The target is the toxin-antitoxin system YwqK family antitoxin from uncultured Psychroserpens sp.

Target sequence: MQSTGSFKDGKIVGQWTWFFKTGEPRGIGGFNDNEQKHGLWKRYHANGQLWDEGQFENGKKKGTWKVYSDAGELLKTQTFK

Starting minibinder sequence: SEYDDPVNGPVTVEIFEEDGRRRVRFRLPDGSVKEFIIEKESPEFISVLKRYFGKYWERILLFIKNIGHAYKSKNSPFYYFFDFQ

The two are predicted to dock like this:
């Protein structure tokens, strides 16, 4: 599976998931009514460890974002307004 | 044509690779499941797009053809949807 999600009224909607060729999740997140990234988004390293996570609001990063190594070590925390 | 407006309800898509070929599987509002080889753009594939996406069918086809590739090229209109650096 490379990706899965939904369309409605010709627009990308709801939660979408993207996968590595190995079948593990690569990225998970949703879209608002204007096809902008919105809500909680997560990305993963190829070994299944969390790469980063945070919130989007209307296509822009918002709040705290955390970035991790492929060994699970917190590398960076960044806050967006 | 009767394809100007999409059918009521969401269409779920699964995009995957099998035997070196990219496929799309639609889970349609009427409960049916249909699967096509993306690069063939068969008449049946195009008919399903027109029937269930109406006037948006070309936009959806473009999205389907480029999903999975768009995040690797800055020149793709989909690069910013799936930025996996």
């Amino acid at each position: 599976m490379q990706s899965t999600g939904s369309f409605k009224d010709g627009k990308i909607v709801g939660q979408w998931t993207w996968f590595f060729k190995t079948g593990e999740p690569r990225g998970i997140g949703g879209f608002n009514d204007n096809e902008q990234k919105h809500g909680l988004w997560k990305r993963y390293h190829a070994n299944g460890q969390l790469w980063d996570e945070g919130q989007f609001e209307n296509g822009k990063k918002k709040g705290t974002w955390k970035v991790y190594s492929d060994a699970g070590e917190l590398l960076k925390t960044q806050t967006f307004k | 044509s009767e394809y100007d407006d999409p059918v009521n309800g969401p269409v779920t898509v699964e995009i995957f690779e099998e035997d070196g070929r990219r496929r799309v599987r639609f889970r349609l509002p009427d409960g049916s499941v249909k699967e096509f080889i993306i690069e063939k753009e068969s008449p049946e594939f195009i008919s399903v797009l027109k029937r269930y996406f109406g006037k948006y069918w070309e936009r959806i086809l473009l999205f389907i053809k480029n999903i999975g590739h768009a995040y690797k090229s800055k020149n793709s209109p989909f690069y910013y949807f799936f930025d996996f650096q």

All structures and outcomes here are computed predictions, not laboratory measurements.

## Mutant 1

I15S, E17T and F53I render the binder less sticky toward the target in the prediction. Binder S15 keeps the backbone pairing with target Q2 and S3 and adds hydrogen bonds to the latter, while binder I53 still meets target F7. Binder T12, however, loses its hydrogen bond to target S6. The new polar contacts may not repay the loss of hydrophobic bulk, and the starting design is kept.

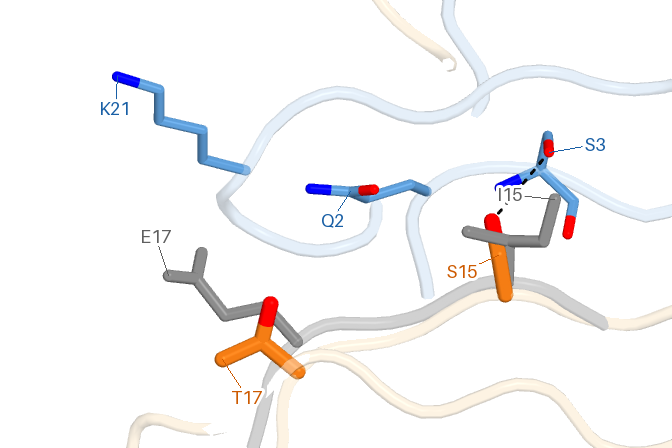
Binder I15S and E17T near target Q2, S3 and K21, with old side chains gray, new ones orange and target residues blue. Here and below, any dashes link polar atoms that lie close in one sampled model; the text counts only contacts that most of the models share.

## Mutant 2

Introducing P10I and Y56R raises the binder's predicted affinity. Binder I10 lies against target K8, as the proline did. In a binder loop, Y56 rested on target D9 and G10; the arginine reaches target G10 and K11 and forms a salt bridge with target E35. That pairing may outweigh repulsion from the lysine, although neither substitution is tested alone. Both carry forward.

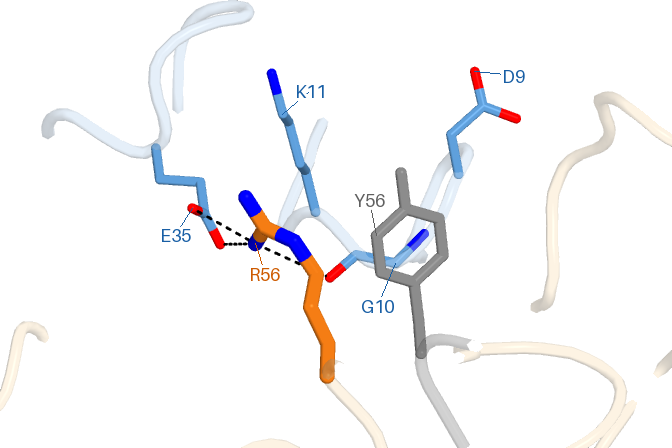
Binder Y56R with target D9, G10, K11 and E35.

## Mutant 3

Should N8S, I37N and Y80P be adopted, the target is expected to be held about as tightly as by the best design so far. Binder position 8 only grazes target D9, and binder position 37 has no lasting target contact. Binder P80 gains a backbone hydrogen bond to target K37 without evident benefit. None is kept.

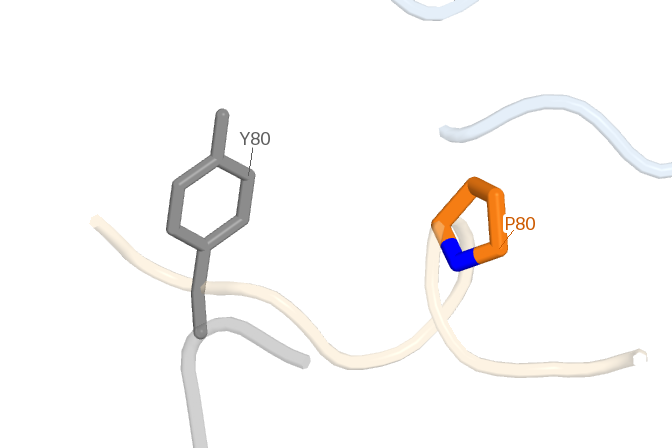
Binder Y80P, with the old binder laid onto the new pose.

## Mutant 4

With N8S and F81Y, predicted affinity stays about where it was. Binder F81 lay against target W18 and W41, whereas the tyrosine meets target F31, and binder F84 takes up contact with target W18. This looks like an even exchange of aromatic partners, and the mutant is set aside.

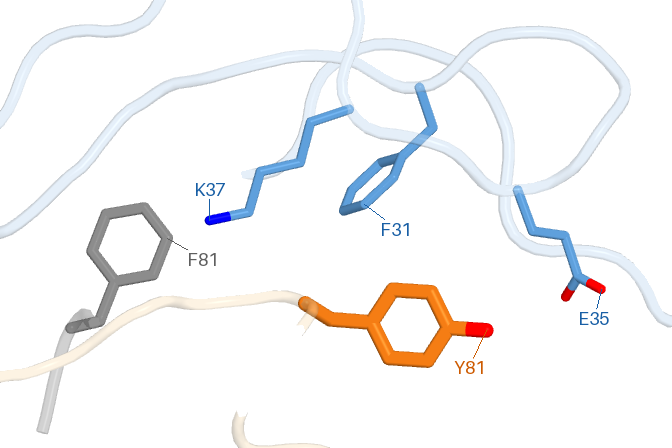
Binder F81Y near target F31, E35 and K37, with the old binder laid onto the new pose.

## Mutant 5

The T12R, R56S and I60P changes seem to do little to modelled binding. Binder position 12 gives up its hydrogen bond to target S6, and binder S56 loses the arginine's contacts, including the salt bridge. New contacts from binder P60 to target G10 and from binder I64 to target F7 may compensate. The best design so far stands.

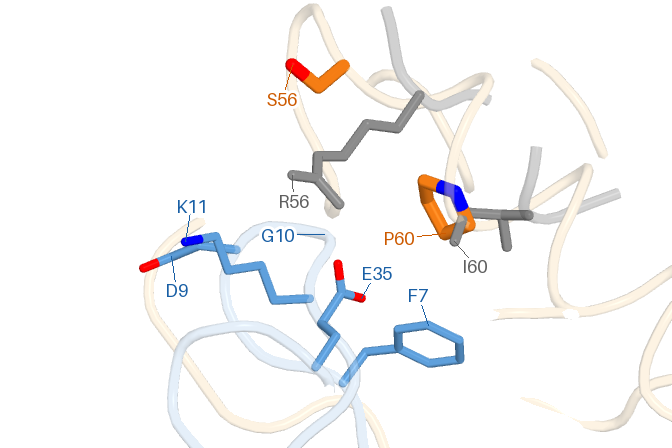
Binder R56S and I60P with target F7, G10, K11 and E35.

## Mutant 6

I10E and E14V, both in the binder's first strand, weaken its predicted grip. Binder E10 leaves target K8 and hydrogen-bonds to target S6, while binder V14 retains contact with target M1. No salt bridge to the lysine appears, so a nonpolar group along its aliphatic stem may suit this site better, though E14V could share the cost. Both are dropped.

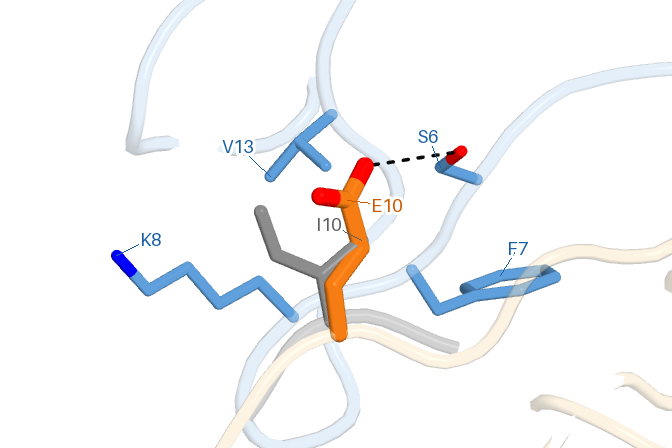
Binder I10E with target S6, F7, K8 and V13.

## Mutant 7

Introducing F53N and R59E leaves predicted affinity roughly unchanged. Binder N53, in the first helix, keeps contact with target G10 but loses target F7. The charge reversal at binder position 59 removes a salt bridge to target E35. The contacts do not explain why these losses are tolerated, and the mutant is not retained.

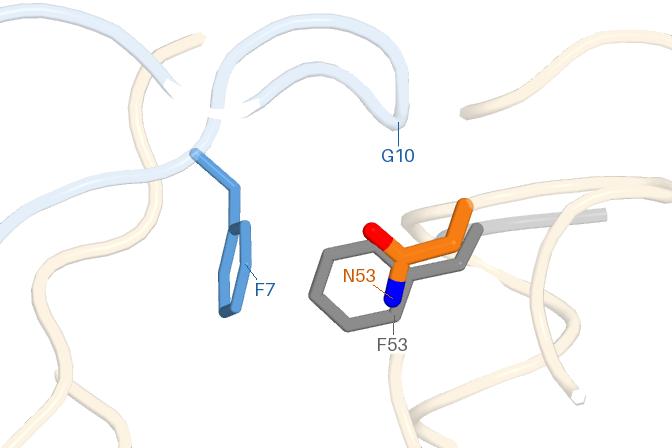
Binder F53N with target F7 and G10.

## Mutant 8

Should F16L and F53Y be adopted, the target is predicted to be held far more weakly. Binder position 16 only brushes target M1 and Q2 before and after. Binder Y53 meets target F7 and G10 as phenylalanine did, but binder T12 loses target S6 and binder I67 loses target W18. The added hydroxyl may fit poorly and disturb neighboring contacts. Neither substitution is kept.

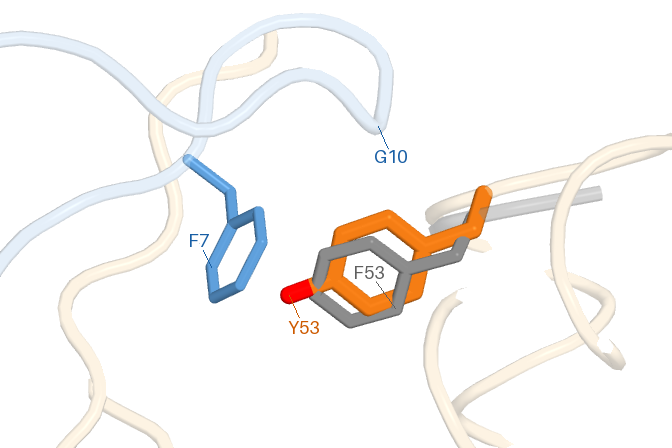
Binder F53Y with target F7 and G10.

## Mutant 9

With I15V, F53Y and F84Y, predicted affinity falls sharply. Binder V15 preserves the strand pairing, while binder Y84 loses the phenylalanine's contact with target W51. As in mutant 8, binder Y53 keeps its partners and the hydrogen bond to target S6 disappears, which casts suspicion on the shared F53Y. The mutant is discarded.

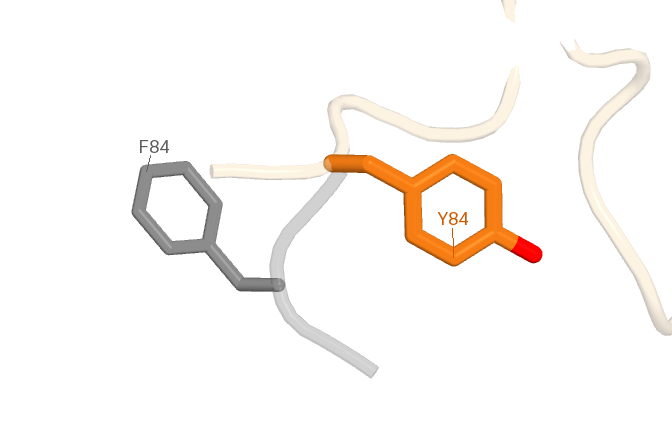
Binder F84Y, with the old binder laid onto the new pose.

## Mutant 10

The N8S, I60T and I67P changes seem to help predicted binding. In the binder's third helix, I67 lay against target S3, W16 and W18; the proline instead meets target Q2 and makes a backbone hydrogen bond to target W18. Binder T60 loosens its contact with target F7, and binder S8 remains peripheral. Elsewhere, binder P6 gains target D9, while binder R56 loses its salt bridge. Proline's constrained backbone may seat the helix favorably, but its effect is not isolated. All three carry forward.

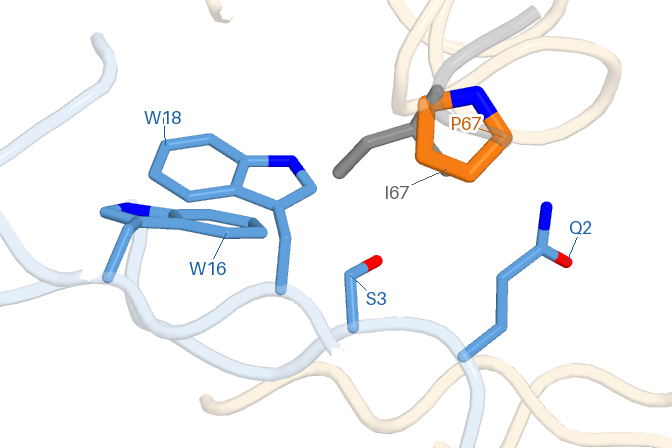
Binder I67P with target Q2, S3, W16 and W18.

## Mutant 11

E2L, S73D and Y80P leave the modelled binder about as sticky as the best design so far. Binder loop positions 2 and 73 make no persistent target contact in either form. Binder position 80 loses its backbone hydrogen bond to target K37, which again appears to matter little. None is adopted.

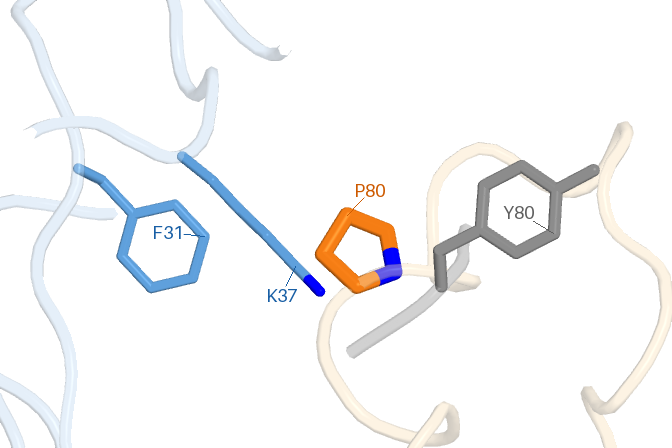
Binder Y80P with target F31 and K37.

## Mutant 12

Introducing G9Q, V13Q and R56Q greatly lowers predicted affinity. Binder positions 9 and 13 keep their backbone hydrogen bonds, but binder Q13 puts a polar amide against target F7, a ring that probably suits valine better. Binder Q56 loses target K11, and binder R22 no longer hydrogen-bonds to target Q2. The cost cannot be assigned to one substitution, and all are dropped.

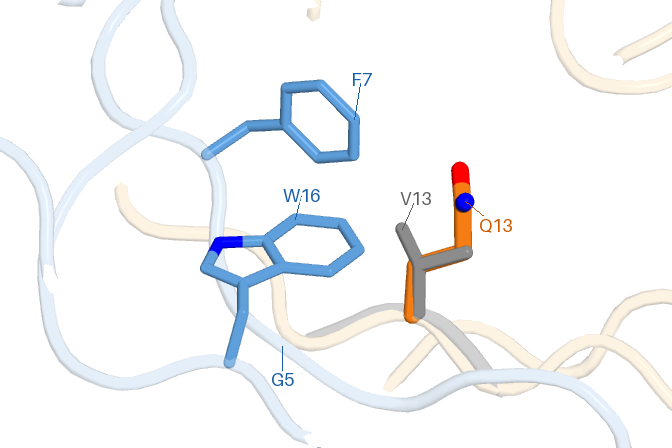
Binder V13Q with target G5, F7 and W16.

## Mutant 13

Should S8D, I15V and F53Y be adopted, a far weaker hold on the target is expected. The binder cannot be placed reliably, so its new contacts are unknown. The result fits the earlier F53Y mutants, although I15V also recurs from mutant 9. The best design so far is unchanged.

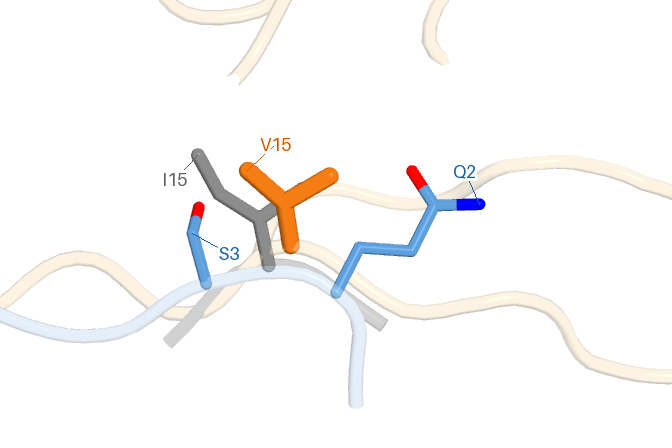
Binder I15V with target Q2 and S3.

## Mutant 14

With S8Y, I15L and P67A, computed affinity stays about level. Binder Y8 settles against target D9, and binder L15 maintains the strand pairing. Binder A67 still meets target Q2, while binder G68 takes over the backbone hydrogen bond to target W18. Proline thus appears replaceable here, but the mutant is not carried forward.

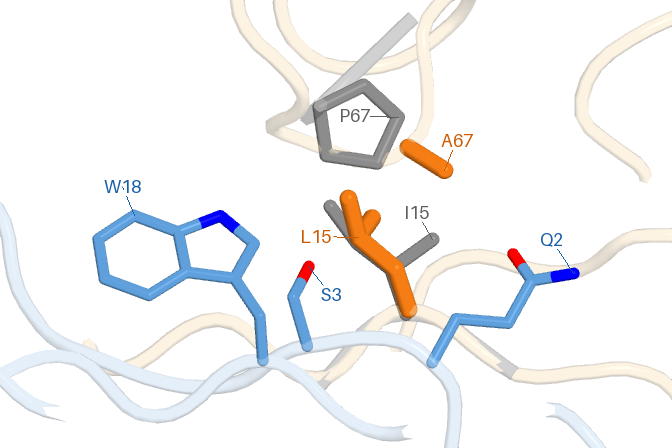
Binder I15L and P67A with target Q2, S3 and W18.

## Mutant 15

The S47E, Y80P and F84K changes appear to help modelled binding. None of the new residues contacts the target steadily: binder position 80 releases target K37, and binder position 84 leaves target W41 and R43. Instead, binder A70 gains a backbone hydrogen bond to target K37, binder Y71 meets target W18, and binder F63 regains target I12. Freeing the terminal loop may let the helices settle closer. All three carry forward.

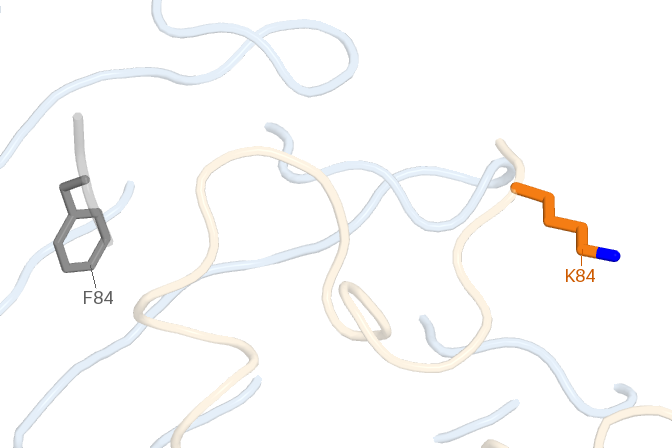
Binder F84K, with the old binder laid onto the new pose.

## Mutant 16

F16L, F53L and Y71L make the binder neither clearly more nor less sticky in the prediction. Each leucine keeps its aromatic predecessor's partners: target M1, target F7 and G10, and target W18, R26 and R43, respectively. Binder L71 also adds a backbone hydrogen bond to target R43. Hydrophobic surface may matter more than aromaticity at these sites. The best design so far stands.

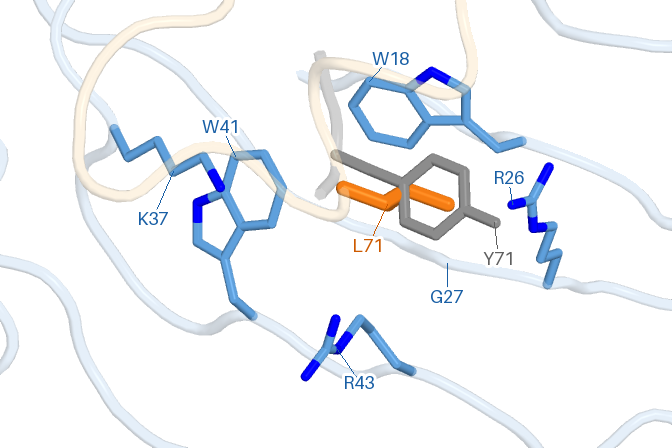
Binder Y71L with target W18, R26, G27 and R43.

## Mutant 17

Introducing F53L, R56Q and S73G lowers predicted affinity. Binder Q56 loses target K11, and binder G73 loses the serine's backbone hydrogen bond to target K37. The binder shifts, undoing the helix contacts gained in mutant 15. Because F53L is tolerated in mutant 16, the loop substitutions are the likelier cause. None is kept.

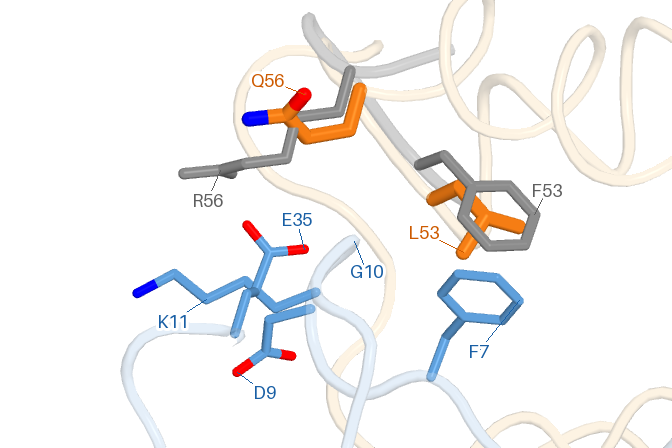
Binder F53L and R56Q with target F7, G10, K11 and E35.

## Mutant 18

Should P6S, P67G and A70P be adopted, the target is predicted to be held more weakly. Binder S6 lets go of target D9, binder G67 of target Q2 and W18, and binder P70 of target K37. The pose changes, and binder Y71 leaves target W18 and R26. A flexible glycine and a relocated proline may unsettle the third helix. The mutant is discarded.

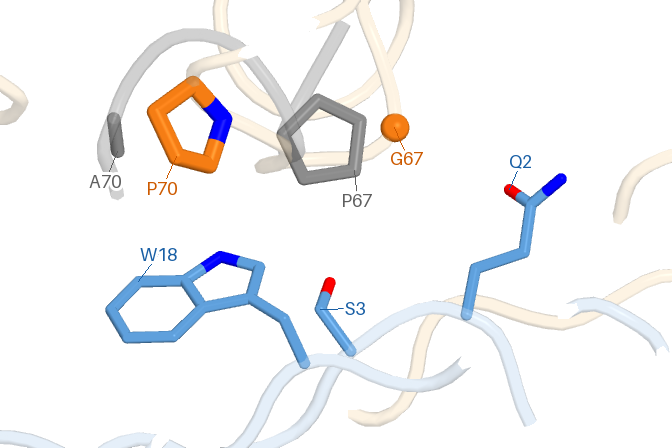
Binder P67G and A70P with target Q2, S3 and W18.

## Mutant 19

With V7H, V11L and F78N, predicted affinity falls. Binder L11 retains its backbone pairing with target F7, and binder position 7 had little contact to lose. Binder N78 gives up the phenylalanine's nonpolar contact with target I12. Losing this support may explain why the binder moves and its A70 and Y71 lose contacts. These substitutions are dropped.

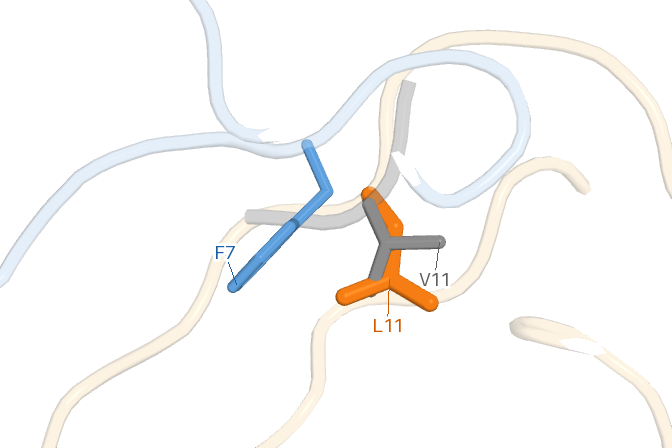
Binder V11L with target F7.

## Overall best design

The best design is mutant 15, which carries N8S, P10I, S47E, Y56R, I60T, I67P, Y80P and F84K and is predicted to bind far better than the starting design.

Final sequence: SEYDDPVSGIVTVEIFEEDGRRRVRFRLPDGSVKEFIIEKESPEFIEVLKRYFGKRWERTLLFIKNPGHAYKSKNSPFYPFFDKQ

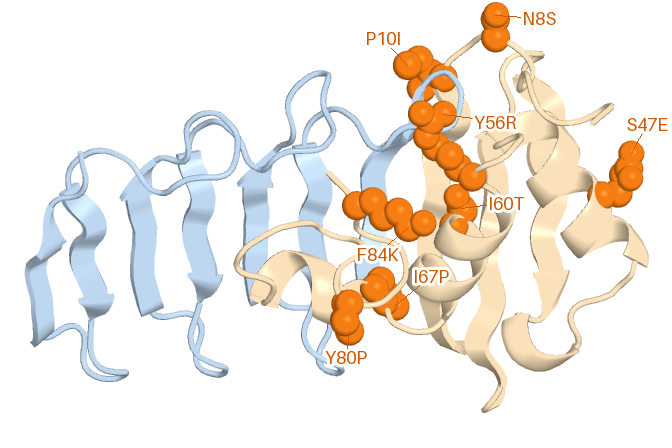
The final complex, with the target pale blue, the binder pale orange and side chains that differ from the start as orange spheres.

## What the predictions favor

The predictions favor a binder whose positions 9, 11, 13 and 15 pair backbone to backbone with the target stretch from Q2 to D9. Nonpolar side chains appear to suit this strand: isoleucine at binder 10 against target K8, valine at binder 13 against target F7, and isoleucine or leucine at binder 15.

Beside the strand, binder F53 and F63 cover the hydrophobic patch of target F7, I12 and W16, supported by binder F78. Binder R56 lies along target K11, and binder R59 pairs with target E35, although neither arginine appears essential. Around target W18, the predictions favor proline or alanine at binder 67 and tyrosine or leucine at binder 71, with the backbones of binder A70 and S73 bonding to target K37.

The clearest thing to avoid is tyrosine at binder 53, which accompanies a large predicted loss whenever it appears, whereas the smaller leucine and asparagine can be tolerated. Polar replacements at binder 10, 13, 15 and 78, glutamine at 56 and glycine at 67 or 73 also accompany weaker predicted binding. Every mutant combines substitutions, so these preferences remain inferences.